# Editing a nanobody against a DUF6504 domain-containing protein

The surface this nanobody covers is built almost entirely from β-strands, with aliphatic and aromatic side chains lying among charged ones. It belongs to a DUF6504 domain-containing protein from a Chloroflexota bacterium. All structures and binding outcomes described here come from computation, and none has been measured.

Target sequence: MSHFWPAALPIEVDGDETAAPARITWRCRSLRIARVLERWRIDEAWWQRRIWREYFVVYTEDGLILAVYRDLGTRRWWLQRIYD

Starting nanobody: QVQLVESGGGSVQAGGSLRLSCAASGRTESIVLDAWFRQAPGKERENVAVILKSSGEPYYAESVKGRFTISRDNAKNTVYLQMNSLKPEDTAVYYCAALLREISPYGLLNFEMYWGQGTQVTVSS

Backbone model:
């Protein structure tokens, strides 16, 4: 069963604007990314509240599989799901 | 949608070996990776191994590196976990999982994890 946050949790991510995330940090915890497993963009609901995001499914050095995304309008990062 | 069926679990003495199988059916062309997870009594479920479908590249949890091997038979849509040098701490329910690339009813690309029902592995000292 996976942990899923519909509103997502805010996180900090190390990397440049166009690079895949290298490290994810929140609540003084730090998770290093070992591998990006999947990457995709969505651009939806532009007629209401635009959903413009780039998603990453990542494998951490600690063995977690996560879905995170960057809001491409605000440039802020969010943790949406842990596949556990 | 896929259906995943694990088999091969059971009881074994420490130092022994077991081979788990996970047969996939349904929209197997949408699978992008397969994984094995386990949940020991009183613990959170944890990833054991991952294999990418396209490259066959595996990744392992530190606790099983060198002892476990994940592999995939694409012709049979079956994923295996060869478990060698088993320890009592490997006792857990083992779950097969597959991550699928899916398109929602609204046309959004999404990645969903599908799970088998699990198979018990018990390693006695």
């Amino acid at each position: 069963m996976s942990h899923f946050w519909p509103a997502a949790l805010p996180i900090e991510v190390d990397g440049d604007e166009t690079a895949a995330p290298a490290r994810i940090t929140w609540r003084c915890r730090s998770l290093r990314i070992a591998r990006v497993l999947e990457r995709w963009r969505i651009d939806e609901a532009w007629w209401q509240r635009r959903i413009w995001r780039e998603y990453f499914v990542v494998y951490t050095e600690d063995g977690l599989i996560l879905a995170v995304y960057r809001d491409l309008g605000t440039r802020r990062w969010w943790l949406q799901r842990i596949y556990d | 949608q896929v259906q995943l069926v694990e088999s091969g679990g059971g009881s074994v003495q420490a130092g022994g070996s077991l081979r788990l199988s996970c047969a996939a059916s349904g929209r197997t062309e949408s699978i992008v990776l397969d994984a094995w997870f386990r949940q020991a009594p009183g613990k959170e479920r944890e990833n054991v191994a991952v294999i990418l479908k396209s490259s066959g590249e595996p990744y392992y949890a530190e606790s099983v590196k060198g002892r476990f091997t994940i592999s995939r038979d694409n012709a049979k849509n079956t994923v295996y976990l060869q478990m060698n040098s088993l320890k009592p701490e490997d006792t857990a329910v083992y779950y097969c999982a597959a991550l699928l690339r899916e398109i929602s009813p609204y046309g959004l690309l999404n990645f969903e994890m599908y799970w088998g029902q699990g198979t018990q592995v018990t390693v006695s000292s």

Residues are numbered sequentially along each chain, not by an antibody scheme. In the starting model, the binder's CDR3 rests Leu99, Leu109, Phe111 and Met113 on a patch that includes the target's Trp40, Val57 and Tyr83. CDR1 meets target Leu37 and Glu38, CDR2 reaches target Arg35 and Tyr59, and the framework adds further contacts. Each variant is compared with the baseline, the best design so far, which is initially the starting nanobody.

## 1. V50M and M113F

With V50M in CDR2 and M113F in CDR3, the predicted grip on the target is far looser. Met50 keeps valine's contact with target Tyr59 and adds Leu37, while Phe113 keeps target Tyr83 and adds Ile65. However, the binder's Arg45 and Asn47 lose hydrogen bonds, its Glu57 loses a salt bridge, and its Lys65 approaches the like-charged target Arg35. The added bulk may disturb the fit, although neither edit can be blamed individually.

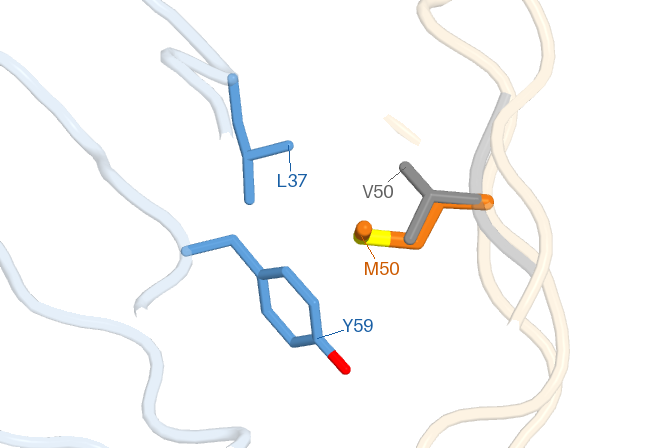
V50M beside target Leu37 and Tyr59, with the old binder laid onto the new pose; close-ups show old side chains in gray, new ones in orange and target residues in blue. Only one of the repeated predictions is pictured each time, with dashes for its possible hydrogen bonds; only those that persist from model to model count as bonds in the text.

## 2. E112S

Variant E112S, in CDR3, shows essentially no change in computed affinity. Glu112 forms a salt bridge with target Arg81, whereas serine only grazes Tyr83. The binder's Glu57 and Tyr59 also give up their bonds to target Arg35. These polar links seem to contribute little, perhaps because water competes for them. The baseline stays.

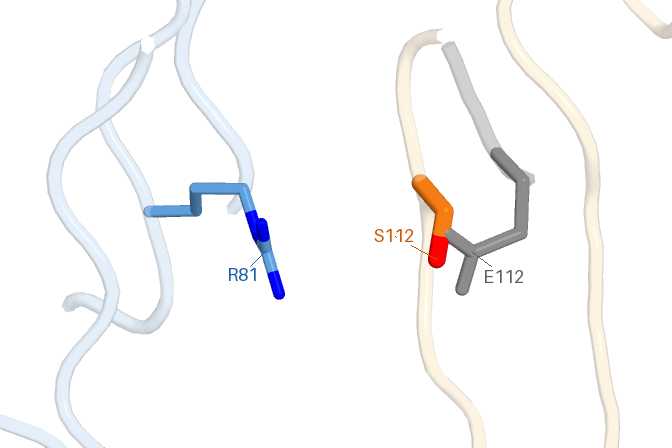
E112S beside target Arg81.

## 3. E112Q and M113Y

The expectation is that E112Q and M113Y, both in CDR3, greatly weaken binding. Glutamine removes the charge that pairs with target Arg81, and tyrosine puts a rigid ring where methionine lies against target Tyr83. No reliable pose emerges. Since serine is tolerated at 112, suspicion falls on the ring at 113, though it is not tested alone.

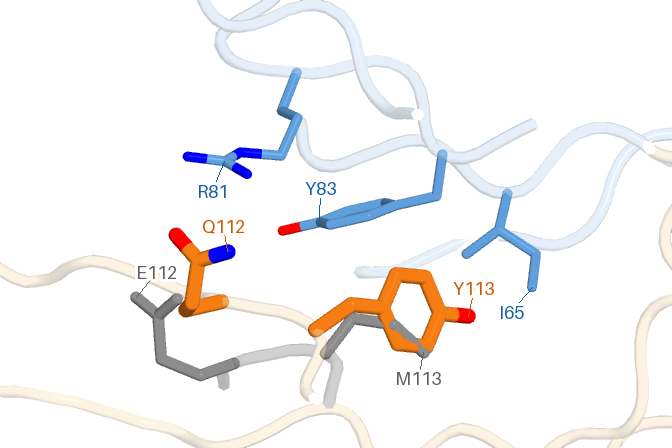
E112Q and M113Y with target Ile65, Arg81 and Tyr83.

## 4. L99Q and F111M

The variant with L99Q and F111M in CDR3 is modelled as holding the target far more loosely. In the baseline, Leu99 covers target Val57 and Tyr83, and Phe111 lies against Glu38, Trp40 and Val57. The variant cannot be placed with confidence. A polar amide and the loss of a ring could each compromise this largely nonpolar cluster.

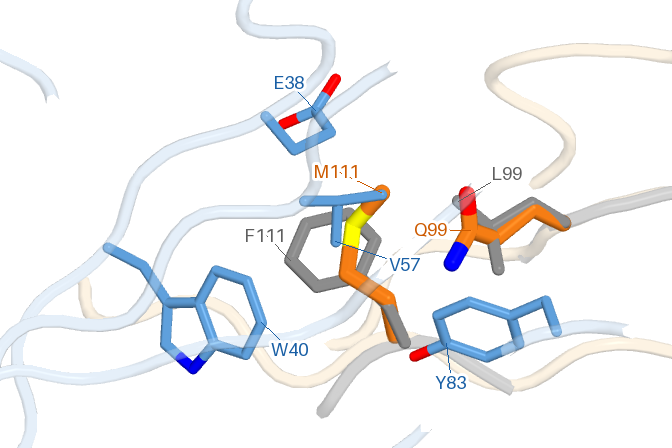
L99Q and F111M laid onto the earlier pose, with target Glu38, Trp40, Val57 and Tyr83.

## 5. L109R

Assessed against the target, the CDR3 edit L109R gives a predicted loss in affinity. Arginine still packs against target Trp40 and gains a salt bridge to Glu38, but leucine's backbone hydrogen bond to Trp40 disappears, as does the contact between binder Val32 and Glu38. The new ion pair may not repay the cost of drawing a charge out of water.

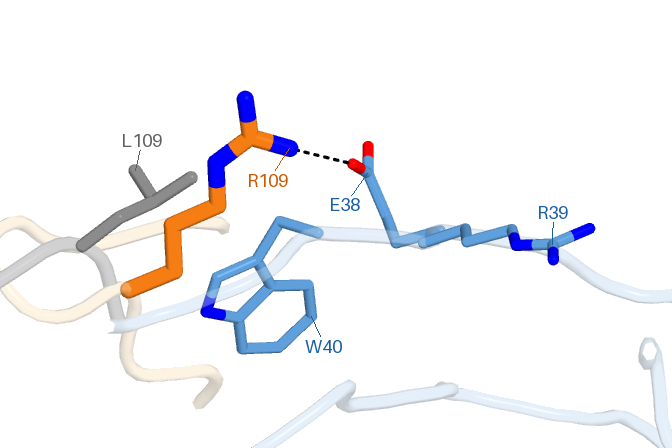
L109R with target Glu38, Arg39 and Trp40.

## 6. L33I

L33I, in CDR1, is expected to leave binding about unchanged. Isoleucine sits against target Leu37 just as leucine does, suggesting that this hydrophobic contact tolerates either branching pattern. The baseline keeps leucine.

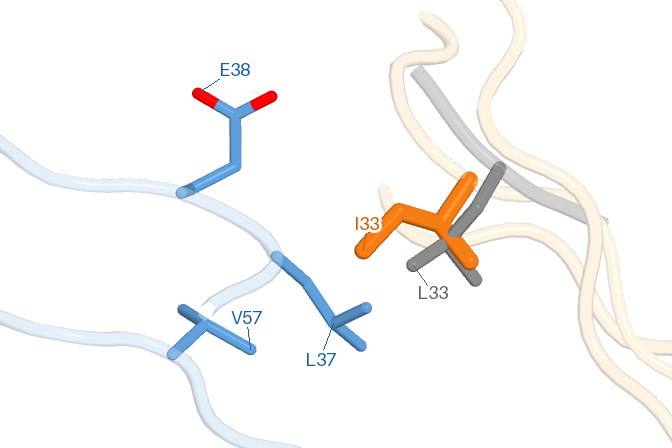
L33I with target Leu37, Glu38 and Val57.

## 7. L99R and F111Y

With L99R and F111Y in CDR3, the computed hold is far weaker, and no dependable pose is found. Arginine introduces a charge where leucine covers target Val57 and Tyr83, and tyrosine adds a hydroxyl to the ring beside Trp40 and Val57. The charge is the more drastic chemical change, but the pairing leaves the cause open.

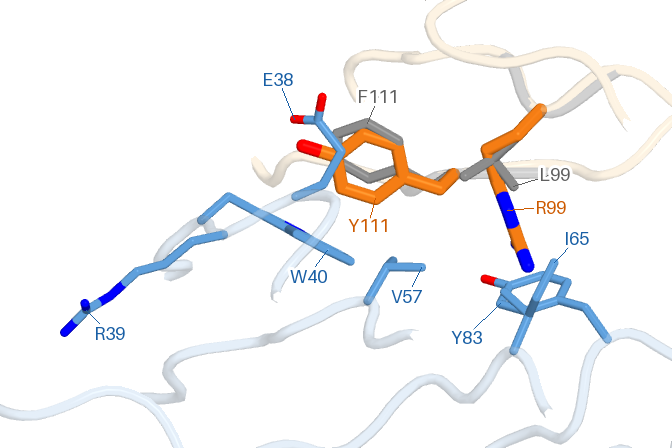
L99R and F111Y laid onto the earlier pose, with target Glu38, Trp40, Val57 and Tyr83 among the residues drawn.

## 8. F111N and M113L

The CDR3 pair F111N and M113L brings a large loss in predicted affinity, again without a trustworthy pose. Small, polar asparagine is unlikely to replace a phenyl ring against target Trp40 and Val57. Leucine keeps position 113 hydrophobic, but its branch may also fit Tyr83 less well than methionine does.

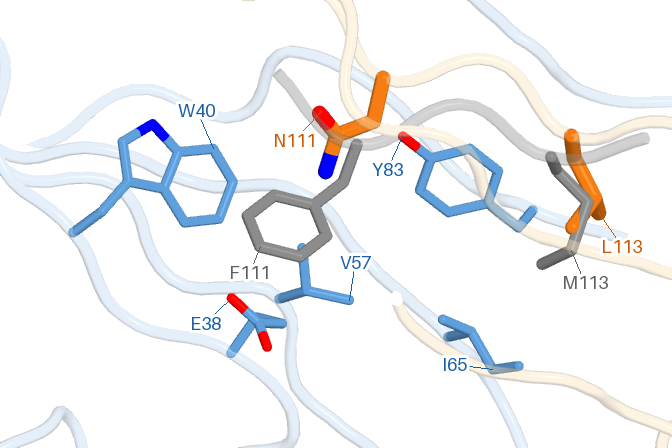
F111N and M113L with target Glu38, Trp40, Val57, Ile65 and Tyr83.

## 9. L52I and L99F

L52I in CDR2 and L99F in CDR3 are together expected to make little difference to binding. Ile52 settles against target Arg35, which leucine only brushes, and Phe99 adds target Leu37 and Ile65 to Val57 and Tyr83. Meanwhile, binder Tyr59 and Phe111 each lose a hydrogen bond, possibly offsetting the wider packing. Position 99 thus appears to accept a larger hydrophobe, but neither edit is kept.

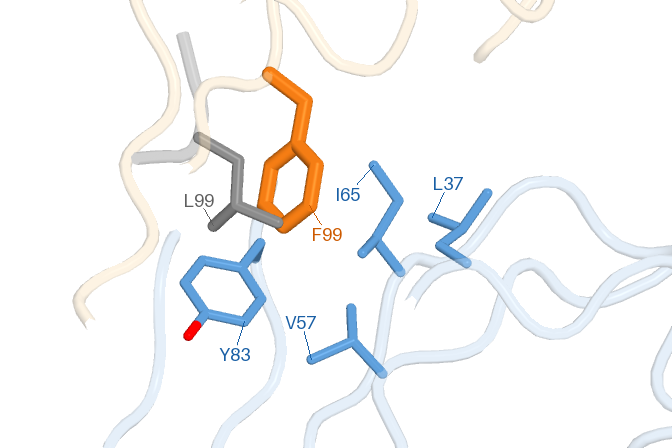
L99F with target Leu37, Val57, Ile65 and Tyr83.

## 10. L109V and E112Q

With L109V and E112Q in CDR3, the predicted grip is tighter. Where leucine lies on target Trp40, Val109 packs against Ile42 and Tyr55, and its backbone hydrogen bond goes to Gln80 instead. Gln112 replaces the salt bridge to target Arg81 with a hydrogen bond. Binder Leu108 and Phe111 gain contacts with target Ile51 and Ala67 respectively, while the bonds to Arg35 lapse. The loop may be better seated, although neither edit can take sole credit. Both enter the baseline.

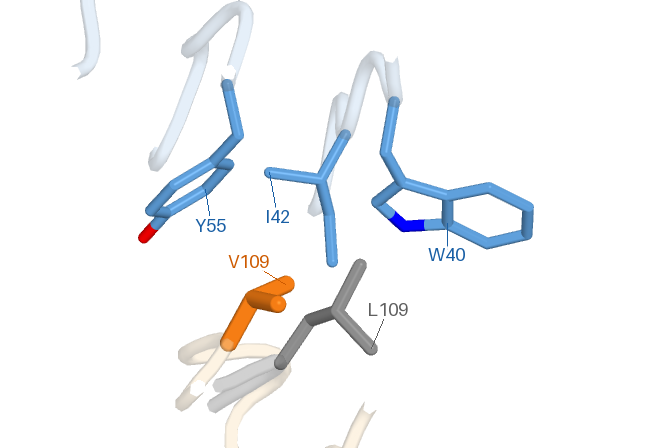
L109V with target Trp40, Ile42 and Tyr55, the old binder laid onto the new pose.

## 11. V109M

Variant V109M shows a fall in computed affinity. Methionine rests on target Trp40, abandoning Ile42, Tyr55 and the backbone bond to Gln80. Binder Arg101 loses the salt bridge it makes with target Glu38 in the baseline, and Phe111 shifts from Tyr55 to Trp40. The long, unbranched chain seems to unsettle the loop, so valine stays.

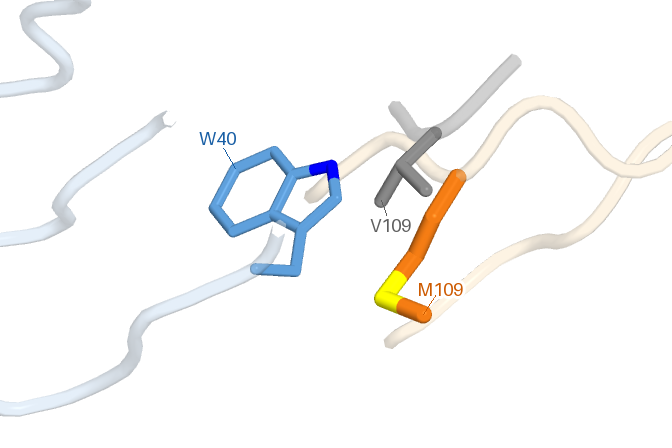
V109M beside target Trp40, with the old binder laid onto the new pose.

## 12. R101T and V109A

The prediction is that R101T and V109A, both in CDR3, weaken binding sharply. Arg101 pairs with target Glu38 and lies against Trp40, whereas threonine makes no lasting contact. Ala109 leaves Ile42, Tyr55 and Gln80 for Trp40, and binder Phe111 loses target Tyr55 and Ala67. Either shortened side chain could account for the decline.

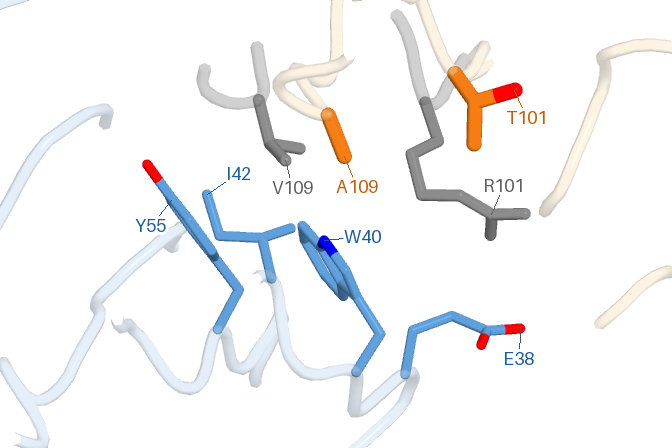
R101T and V109A with target Glu38, Trp40, Ile42 and Tyr55.

## 13. L108F

The modelled grip of the CDR3 variant L108F is neither appreciably tighter nor looser. Phenylalanine retains leucine's contact with target Ile51 and also reaches Trp5. Extra hydrophobic surface seems to be worth little here, and the edit is not retained.

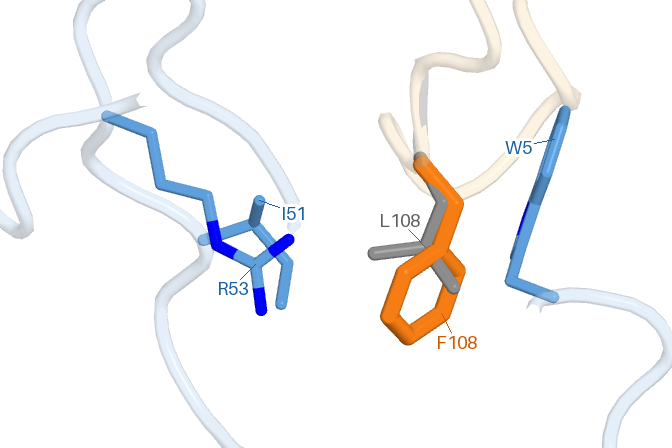
L108F with target Trp5, Ile51 and Arg53.

## 14. N110W

For N110W, in CDR3, predicted affinity drops. Asn110 hydrogen-bonds to target Arg81, while tryptophan merely skims Trp40. The pose shifts, and despite some new contacts, binder Phe37, Tyr59 and Leu99 come away from target Ile65, Leu37 and Val57 respectively. The large indole probably cannot fit without displacing this packing.

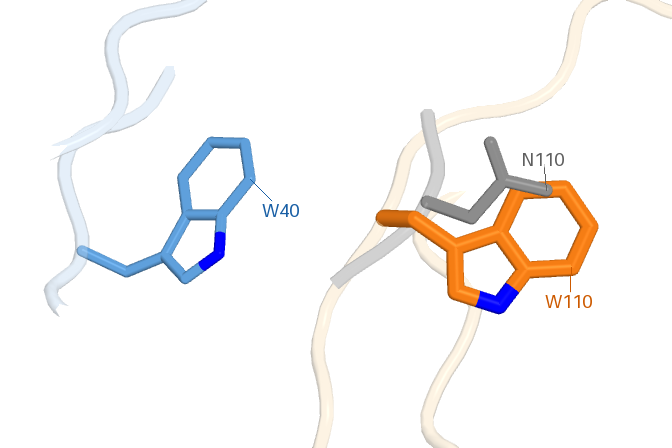
N110W beside target Trp40, with the old binder laid onto the new pose.

## 15. L108G

L108G, in CDR3, is expected to strengthen binding. Glycine gives up leucine's contact with target Ile51 but forms a backbone hydrogen bond to Glu44, and the backbone of binder Phe111 gains one to target Gln80. Binder Ile103 leaves target Trp40, and Val109 leaves Ile42. Glycine's conformational freedom plausibly lets the main chain reach these polar partners, outweighing the lost packing. This variant becomes the baseline.

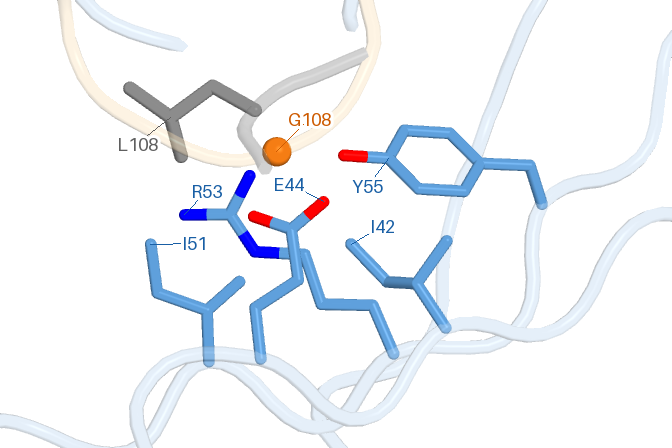
L108G with target Ile42, Glu44, Ile51, Arg53 and Tyr55.

## 16. E57A

With E57A in CDR2, the computed hold on the target is much the same. In the baseline, Glu57 is only marginally in touch with target Arg35, and alanine has no persistent partner, so there seems little to lose. The edit is not carried forward.

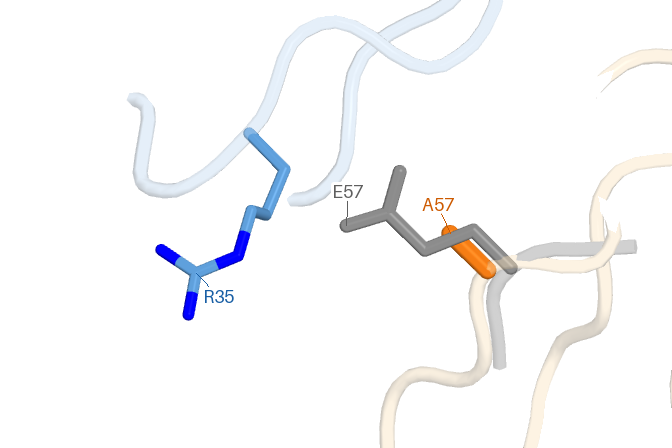
E57A beside target Arg35.

## 17. R101E

Variant R101E, in CDR3, shows a large loss in predicted affinity and yields no credible pose. Arginine offers a positive charge to target Glu38 and a broad surface to Trp40. Glutamate would probably repel the former and cover less of the latter. This single edit supports the importance of Arg101, which the baseline retains.

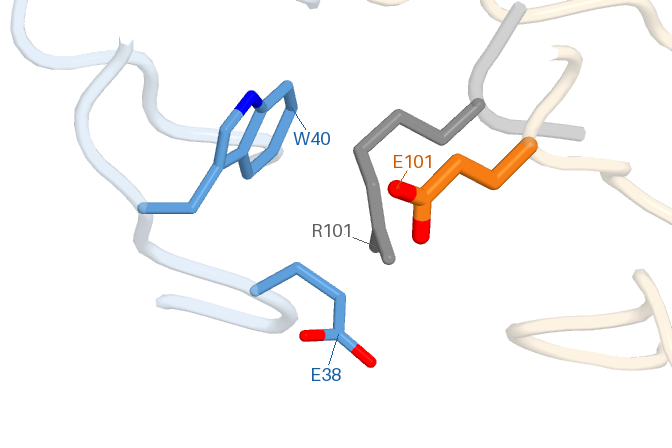
R101E with target Glu38 and Trp40.

## 18. V109L

V109L is expected to leave binding roughly as it is. Leucine preserves valine's packing on target Tyr55 and its backbone bonds to Tyr55 and Gln80. It adds Trp40 and Ile42, while binder Phe111 loses target Ala67. With Gly108 and Gln112 present, the original leucine apparently serves as well as valine, which remains in the baseline.

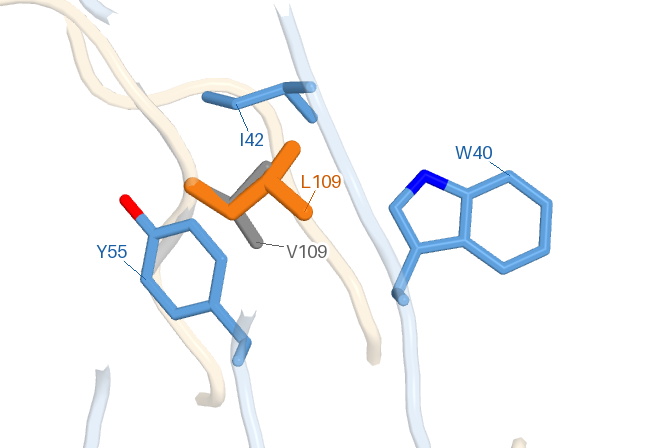
V109L with target Trp40, Ile42 and Tyr55.

## 19. V109I

The V109I variant's predicted grip is comparable to the baseline's. Isoleucine keeps the same backbone bonds and the packing on target Tyr55, and adds Ile42. Holding the backbone in place seems to matter more than extending the side chain, and valine is retained.

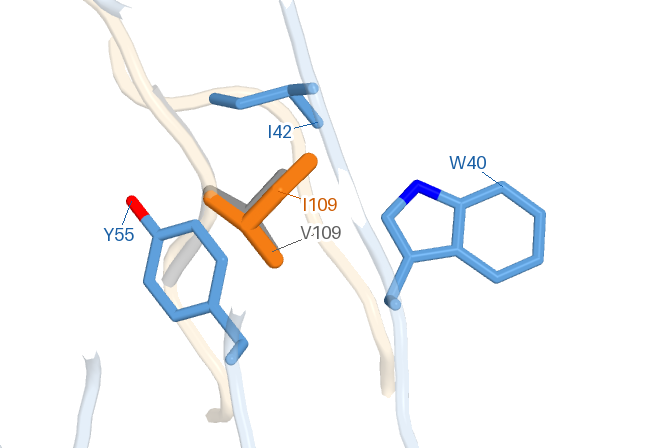
V109I with target Trp40, Ile42 and Tyr55.

## The resulting design and what the target favors

The best design overall carries L108G, L109V and E112Q. Its predicted binding is far better than that of the starting nanobody, and the modelled interface is moderately confident.

Final nanobody: QVQLVESGGGSVQAGGSLRLSCAASGRTESIVLDAWFRQAPGKERENVAVILKSSGEPYYAESVKGRFTISRDNAKNTVYLQMNSLKPEDTAVYYCAALLREISPYGGVNFQMYWGQGTQVTVSS

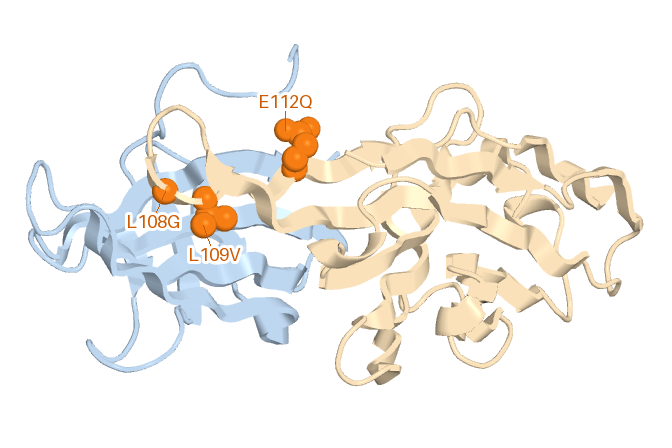
The final complex, with the target in pale blue, the binder in pale orange and side chains that differ from the start as orange spheres.

The predictions favor a hydrophobic CDR3 core: leucine or possibly phenylalanine at binder position 99, Phe111 and Met113, together covering target Tyr55, Val57, Ala67 and Tyr83. Every variant that puts a polar residue at 99, replaces Phe111 or changes Met113 fares far worse, although all involve paired edits. Beside this core, binder Arg101 suits target Glu38 and Trp40.

The adjoining stretch appears to work largely through its backbone, which bonds to target Glu44, Tyr55, Gln80 and Tyr83. Here the predictions favor glycine at binder position 108, a branched aliphatic residue at 109 and the existing asparagine at 110. Position 112 does not seem to need a charge, and the polar links to target Arg35 appear dispensable. The changes to avoid are an acid at 101, methionine or arginine at 109, tryptophan at 110 and, more tentatively, an aromatic ring at 113.